# Mutating a minibinder against a LysR family transcriptional regulator

The target was a LysR family transcriptional regulator from Pseudomonadota.

Target sequence: MDLTRTTLRLYFGKLVFGPGKADLLEAIDSEGSISAAGRRMGMSYKRAWSLVEEMNTCFETPLVESARGGAHGGGAHLTDAGRAVLADYRALVSILLTDGAARIAAIGARVGGAQAGGAQVEGSQAEGSRAEGDVAQQK

Starting binder sequence: SKAERKALVRFLYSISDEILRPIRRQIRIVERRIAETSDGEERARLEAELARLEREQDRIMGEFMALIEAVR

Predicted starting complex, target first:
């Protein structure tokens, strides 16, 4: 069976760094605002700020800085550390999917036919696992 | 003490929630209007207002985060 989704989570003590935090950093970088990034991801602003606080507390230097007034009138951006962490995480996922492709295919070959049925593969399974650990749909 | 600082941090978050509530309500209203409009000029105006509100939310929350860090 073909791979439909993968999730890489890195655990450093209390910090879990996975797709949700990486996607949030990327969205902040493109949107220039934590609130806008949360909205784009379907994440409540409170959840987005909570994740930013967690990252800024757990890492030795902040990953996200609020824009100082005047230049942006508020908002946020990634620090050099934030860009580096995001880049390293994305590179690890790339290694997993490219250098690990044969291992993934071997595992998939042992998956039973029930999930391989039809043109309509169950978006529902991708649904459940993608959301609740890392990218919470908070309102 | 550590327990007192944690209690103060929770209090600061609760105050930020109260102050930001009207802004969050406005954001939800504007988001609904964007989803409902088919006029491109109206949509552009609503999107600009949404961006303004979101940056104001960031600014206010950023001020609270600075206070929270000073307590920690």
């Amino acid at each position: 069976m073909d791979l439909t989704r993968t999730t890489l989570r890195l655990y450093f003590g209390k910090l879990v760094f996975g797709p949700g935090k990486a996607d949030l950093l990327e969205a902040i970088d493109s949107e220039g605002s934590i609130s806008a990034a949360g909205r784009r991801m379907g994440m409540s602003y409170k959840r987005a700020w909570s994740l930013v606080e967690e990252m800024n507390t757990c890492f030795e230097t902040p990953l996200v800085e609020s824009a100082r007034g005047g230049a942006h009138g508020g908002g946020a951006h990634l620090t050099d550390a934030g860009r580096a962490v995001l880049a390293d995480y994305r590179a690890l996922v790339s290694i997993l999917l490219t250098d690990g492709a044969a291992r993934i295919a071997a595992i998939g070959a042992r998956v039973g036919g029930a999930q391989a049925g039809g043109a309509q593969v169950e978006g529902s399974q991708a649904e459940g696992s993608r959301a609740e650990g890392d990218v919470a749909q908070q309102k | 003490s550590k327990a007192e600082r944690k209690a103060l941090v929770r209090f600061l978050y609760s105050i930020s929630d109260e102050i930001l509530r009207p802004i969050r309500r406005q954001i939800r209203i504007v988001e609904r209007r964007i989803a409902e409009t088919s006029d491109g000029e109206e949509r552009a105006r609503l999107e600009a207002e949404l961006a303004r509100l979101e940056r104001e939310q960031d600014r206010i929350m950023g001020e609270f985060m600075a206070l929270i860090e000073a307590v920690r």

All structures and outcomes described here are a structural model's predictions, unverified by experiment.

## p.Glu54Asp

The mutation p.Glu54Asp was predicted to help binding greatly, and this mutant became the incumbent. On the binder's second helix, Glu54 had rested against target Ser35 and Ala36 and formed a salt bridge with target Arg39. Aspartate kept these contacts and added a hydrogen bond to Ser35, although binder Arg55 lost one to the backbone of target Gly74. Being one carbon shorter probably let the acid serve both serine and arginine.

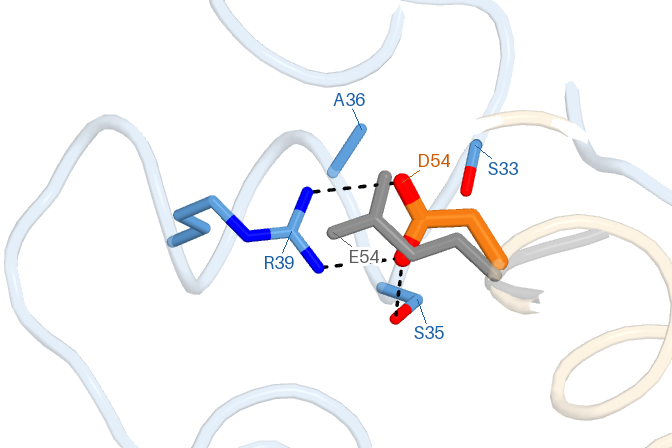
Close-up of p.Glu54Asp with target Ser33, Ser35, Ala36 and Arg39, showing the old side chain in gray, the new one in orange and target residues in blue. In every panel, a dashed line is a polar contact in that particular model; a bond that most other predictions lack is treated as absent in the text.

## p.Leu20Ile and p.Asp58Ile

Against the incumbent, p.Leu20Ile with p.Asp58Ile lost heavily on predicted binding. The mutant could not be placed reliably on the target. Binder Leu20 had only grazed target Tyr45, whereas Asp58 had hydrogen-bonded to target Ser33 and the backbone of Ile34 and Ser35. Isoleucine's side chain cannot make those bonds, so position 58 was the likelier cause.

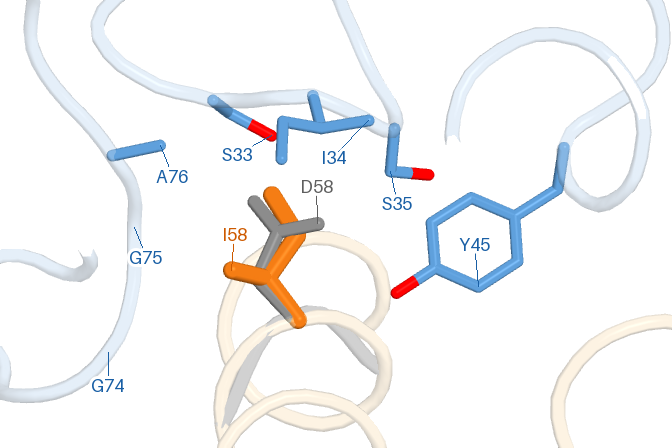
Close-up of p.Asp58Ile, overlaid on the earlier pose, with target Ser33, Ile34, Ser35 and Tyr45.

## p.Asp54Lys and p.Met61Asn

The binder bearing p.Asp54Lys and p.Met61Asn was expected to engage the target far less tightly than the incumbent. No dependable complex emerged. Lysine put a positive charge where an acid had paired with target Arg39, while asparagine replaced a methionine lying against target Tyr45 and Trp49 with something shorter and polar. Either could have been costly.

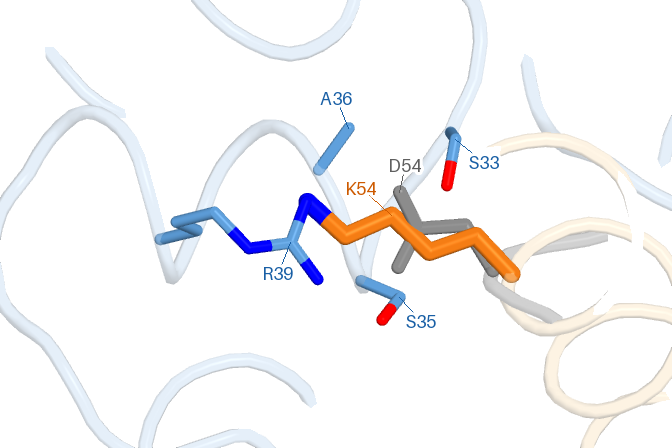
Close-up of p.Asp54Lys, overlaid on the earlier pose, with target Ser35, Ala36 and Arg39.

## p.Asp54Arg

Once p.Asp54Arg was made, the modelled grip was far looser than the incumbent's. This mutation alone left the binding arrangement uncertain. Arginine could not replace aspartate's salt bridge to target Arg39, and its bulk and like charge probably made it a poor neighbor.

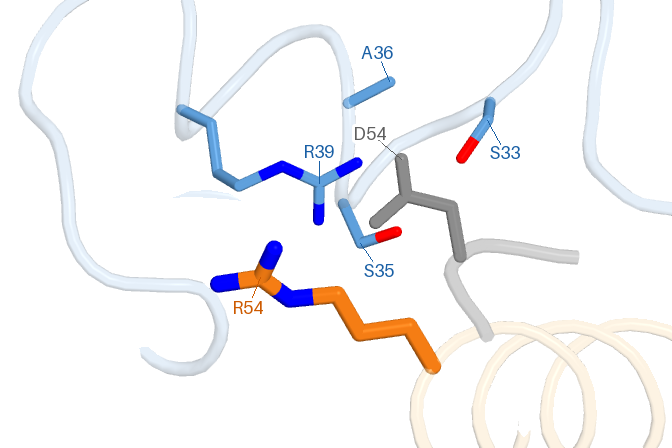
Close-up of p.Asp54Arg with target Ser33, Ser35, Ala36 and Arg39.

## p.Glu31Asp and p.Asp54Glu

The p.Glu31Asp and p.Asp54Glu mutant was dropped, with much weaker predicted binding. On the binder's first helix, Glu31 had formed a salt bridge with target Arg39, which the shorter aspartate hardly reached. Restoring Glu54 kept its own salt bridge but forfeited the hydrogen bond to target Ser35. Since that reversed the earlier large gain, it may explain much of the loss.

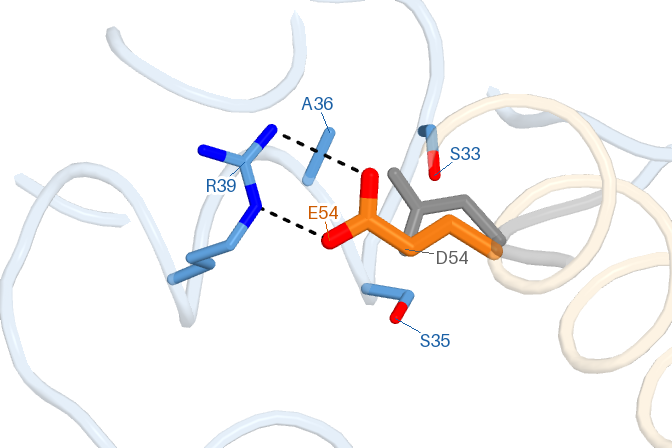
Close-up of p.Asp54Glu with target Ser33, Ser35, Ala36 and Arg39.

## p.Arg24Tyr and p.Arg55His

At a glance, p.Arg24Tyr with p.Arg55His seemed to hurt predicted binding. Neither residue at binder position 24 held a consistent contact. Arg55 had skimmed the target loop from His72 to Gly75, and histidine settled against Gly74 and Gly75. The contacts did not explain the decline.

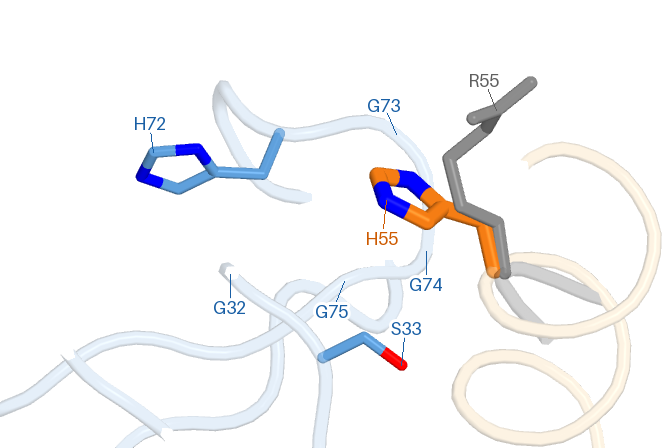
Close-up of p.Arg55His with the target loop from His72 to Gly75.

## p.Asp58Tyr and p.Arg72Lys

The pair p.Asp58Tyr and p.Arg72Lys was predicted to hurt binding badly. The binder's position on the target became uncertain. Its terminal Arg72 had paired with target Glu53, and lysine at least preserved the charge. Tyrosine was more drastic, putting a large ring where a small acid had bonded to target Ser33 and the neighboring backbone.

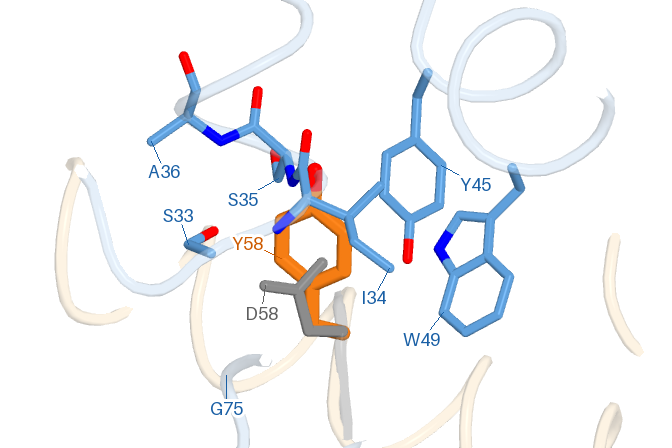
Close-up of p.Asp58Tyr, overlaid on the earlier pose, with target Ser33, Ile34, Ser35 and Trp49.

## p.Leu20Phe and p.Gln57Asp

Against the incumbent, p.Leu20Phe with p.Gln57Asp likely lost by a wide margin on computed binding. No credible placement was found. Binder Gln57 had hydrogen-bonded to target Ser35 and lain against Tyr45, which binder Leu20 also brushed. Aspartate may have covered that ring poorly, or phenylalanine may have crowded it.

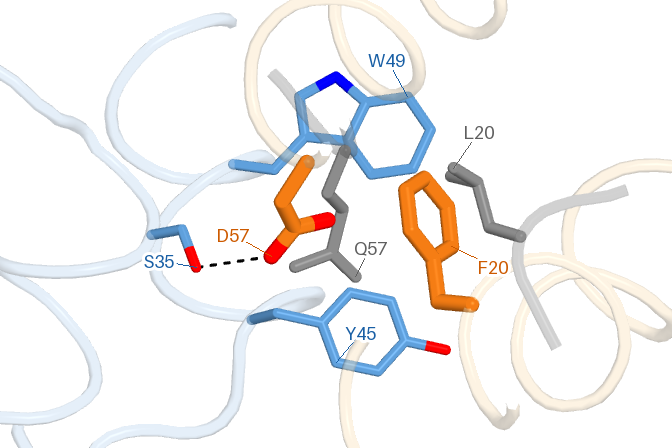
Close-up of p.Gln57Asp and p.Leu20Phe with target Ser35, Tyr45 and Trp49.

## p.Asp58Tyr

The binder bearing only p.Asp58Tyr was predicted to engage the target far less tightly than the incumbent. It too lacked a reliable bound arrangement, so tyrosine could do this without p.Arg72Lys. The site beside target Ser33, Ile34 and Ser35 apparently needed a compact hydrogen-bond acceptor.

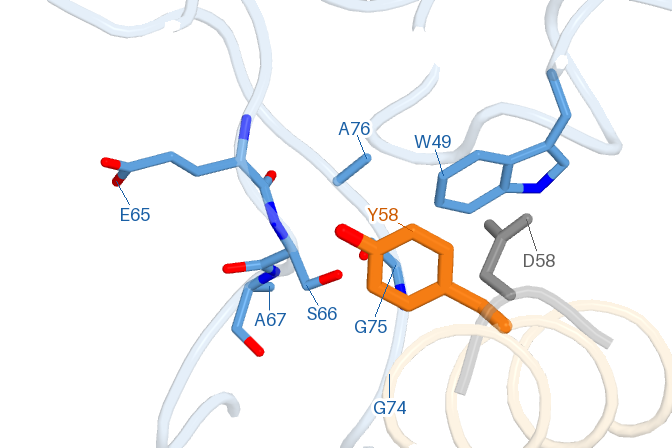
Close-up of p.Asp58Tyr, overlaid on the earlier pose, with target Trp49, Gly74, Gly75 and Ala76.

## p.Gln57Met and p.Glu69Arg

With p.Gln57Met and p.Glu69Arg made, the binder was expected to grip more tightly, and both were carried into the new incumbent. Met57 gave up glutamine's hydrogen bonds but packed against target Ser35 and Tyr45. Binder Glu69 had made no lasting contact, whereas Arg69 leaned on target Glu53 and took over the salt bridge from binder Arg72. Binder Ile27 also gained contact with target Arg39. Nonpolar packing and better charge pairing were both plausible contributors.

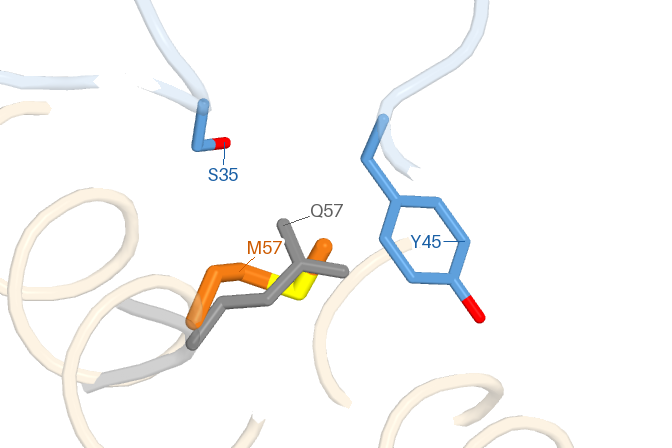
Close-up of p.Gln57Met with target Ser35 and Tyr45.

## p.Gly62Pro

The p.Gly62Pro mutant was set aside, as it was predicted to bind worse. Glycine had scarcely reached target Trp49, and proline packed against it. However, proline lacks the backbone hydrogen that helices use for bonding, so strain in the binder's second helix may have outweighed that contact.

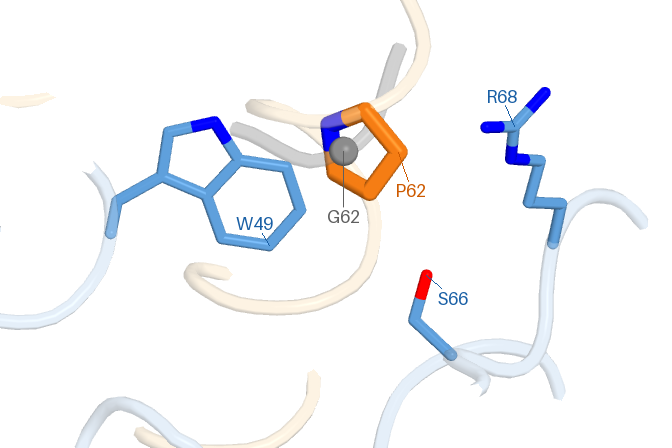
Close-up of p.Gly62Pro with target Trp49, Ser66 and Arg68.

## p.Asp58Asn and p.Met61Gln

On a quick reading, p.Asp58Asn with p.Met61Gln seemed very damaging to predicted binding. The mutant had no well-defined placement, although both replacements roughly preserved size. Asparagine removed the charge facing the backbone of target Ile34 and Ser35, and glutamine made the contact with target Tyr45 and Trp49 more polar. Their effects could not be separated.

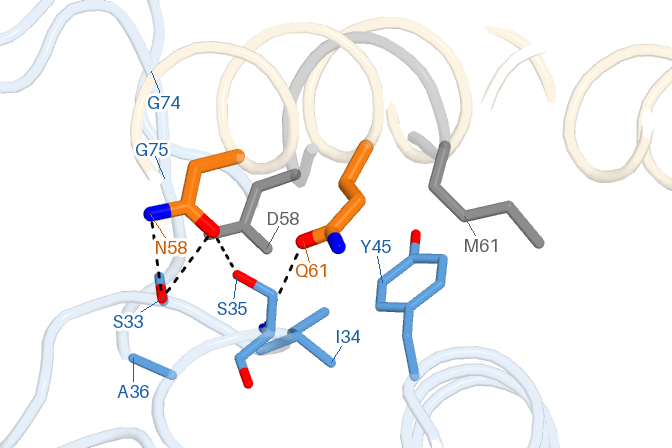
Close-up of p.Asp58Asn and p.Met61Gln with target Ser33, Ile34, Ser35 and Tyr45.

## p.Ile15Arg and p.Glu31Met

Together, p.Ile15Arg and p.Glu31Met appeared to help predicted binding, and the mutant became the incumbent. Binder position 15 made no persistent target contact before or after. Met31 still lay against target Arg39 but lacked glutamate's salt bridge. Binder Asp17 also lost its salt bridge to target Lys46, and binder Ile27 and Arg69 lost some packing. These losses left the gain unexplained, though they showed that an acid at position 31 was dispensable.

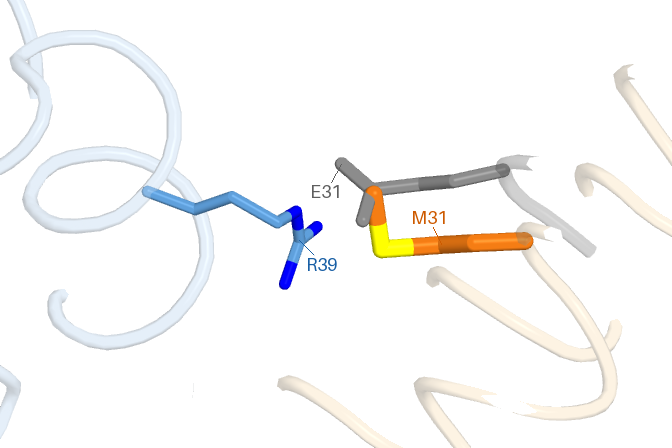
Close-up of p.Glu31Met with target Arg39.

## p.Asp54Met and p.Arg59Tyr

Against the incumbent, p.Asp54Met with p.Arg59Tyr fell far behind on predicted binding. Met54 touched target Ser35, Ala36 and Arg39 but made neither aspartate's hydrogen bond nor its salt bridge. Binder position 59 only skirted the target's glycine-rich loop with either residue. Around target Tyr45, binder Asp17 and Arg24 gained contacts while Met57 and Asp58 lost hydrogen bonds. Given the earlier mutants, removing Asp54 was the likelier cause.

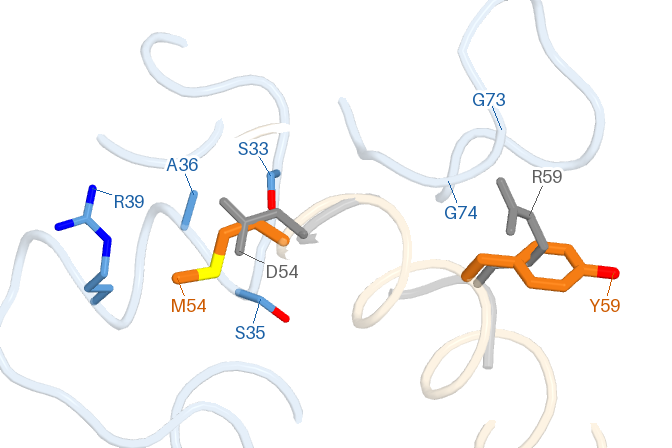
Close-up of p.Asp54Met and p.Arg59Tyr with target Ser35, Arg39, Gly73 and Gly74.

## p.Arg55Met and p.Asp58Glu

The binder bearing p.Arg55Met and p.Asp58Glu was modelled as engaging much less tightly than the incumbent. Arg55 had rested on target His72, Gly74 and Gly75, whereas methionine touched Ser33 and Gly75. Glu58 kept hydrogen bonds to target Ser33 and the Ile34 backbone and reached Trp49, but lost those to Tyr45 and the Ser35 backbone. Binder Asp54 also let go of Ser35. The longer acid may have displaced the helix, though Met55 could share the blame.

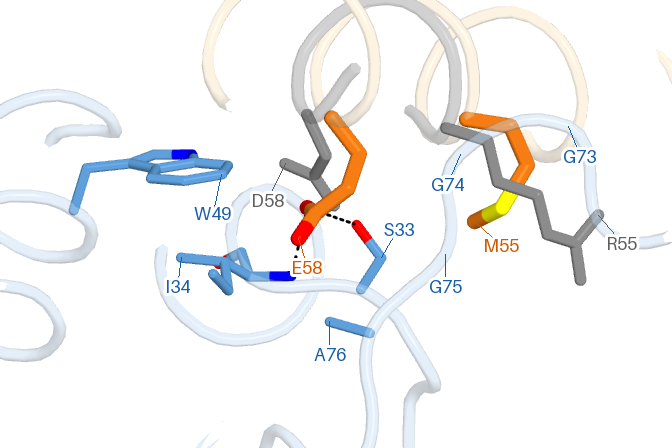
Close-up of p.Asp58Glu and p.Arg55Met with target Ser33, Ile34, Trp49 and Gly75.

## p.Met57Lys

After p.Met57Lys, the predicted grip was much looser than the incumbent's. Lysine kept methionine's contacts with target Ser35 and Tyr45 and even added a hydrogen bond to Ser35, so the contacts alone did not account for this. Partly burying a charge may have cost more than the new bond repaid.

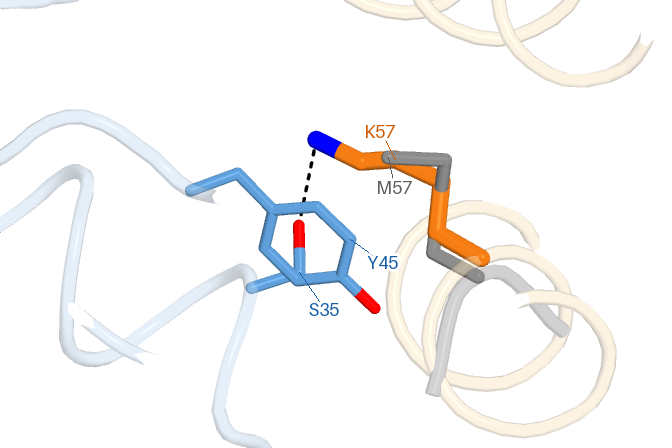
Close-up of p.Met57Lys with target Ser35 and Tyr45.

## p.Ile27Glu and p.Met61Leu

The p.Ile27Glu and p.Met61Leu mutant was dropped for far weaker expected binding. Glu27, like isoleucine, made only glancing contact with target Arg39, and Leu61 still packed against target Tyr45 and Trp49. Elsewhere, binder Asp54 lost its hold on target Ser35 while Asp58 gained a bond to it, and the Met57 backbone lost its bond to Tyr45. Branched leucine may have shifted the helix, but neither mutation was tested alone.

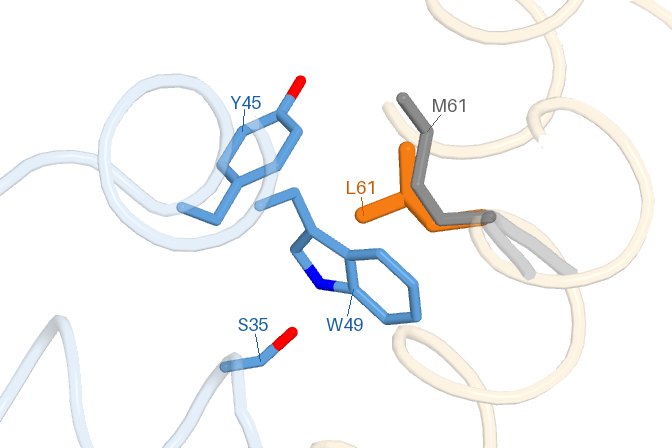
Close-up of p.Met61Leu with target Ser35, Tyr45 and Trp49.

## p.Asp58Phe and p.Arg69Asn

In brief, p.Asp58Phe with p.Arg69Asn seemed to hurt predicted binding severely. No trustworthy complex was obtained. Phenylalanine's ring could not reproduce aspartate's hydrogen bonds around target Ser33, and neutral asparagine could not form a salt bridge with target Glu53. The tyrosine mutant suggested that the ring alone might have sufficed.

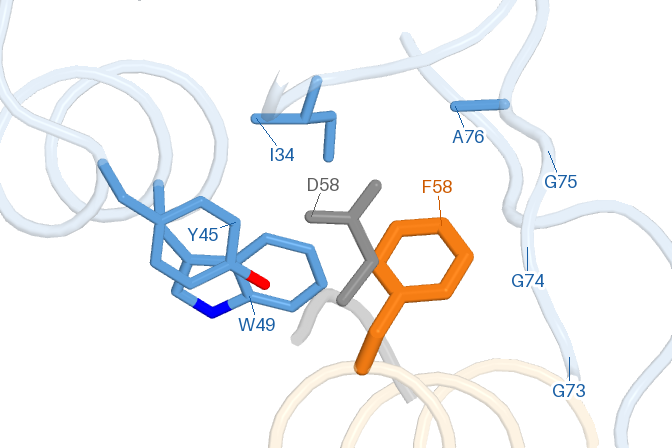
Close-up of p.Asp58Phe, overlaid on the earlier pose, with target Ile34, Tyr45, Trp49 and Gly75.

## The overall best design

The best design carried p.Ile15Arg, p.Glu31Met, p.Glu54Asp, p.Gln57Met and p.Glu69Arg. It had a confidently modelled interface and was predicted to bind far better than the starting binder.

Final binder sequence: SKAERKALVRFLYSRSDEILRPIRRQIRIVMRRIAETSDGEERARLEAELARLDREMDRIMGEFMALIRAVR

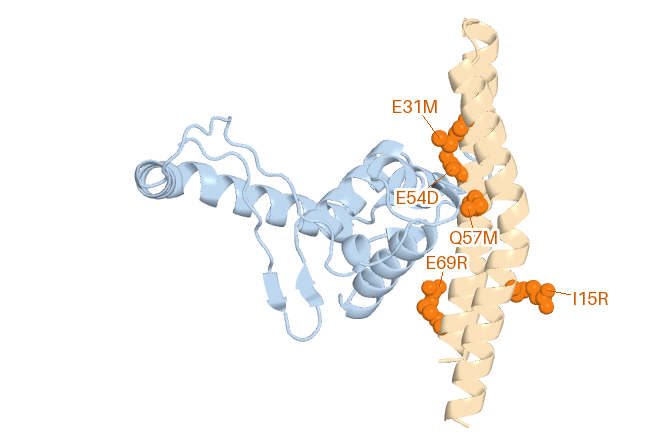
The whole final complex, with the target in pale blue, the binder in pale orange and side chains that differ from the start as orange spheres.

## What this target wants from a binder

The predictions favored two short acids on the binder's second helix. Asp54 joined target Ser35 and Arg39, while Asp58 bonded to target Ser33, Tyr45 and the backbone of Ile34 and Ser35. Every mutant replacing either aspartate fared much worse, even with glutamate, although many carried a second mutation.

Beside these, the predictions favored flexible, uncharged side chains: Met57 and Met61 against target Tyr45, and Met61 and Met65 against Trp49. Binder Arg69 paired with target Glu53, and Arg55 rested on the glycine-rich loop. Binder Met31 and Leu50 packed against target Arg39, and Leu20 against Tyr45. The evidence for these positions was thinner, as most changed only in pairs or not at all.

The clearest things to avoid in the binder were positive charge at 54 or 57, an aromatic ring at 58 and proline at 62. An added contact did not guarantee better predicted binding when it came with a poorly placed charge or a likely strain on the helix.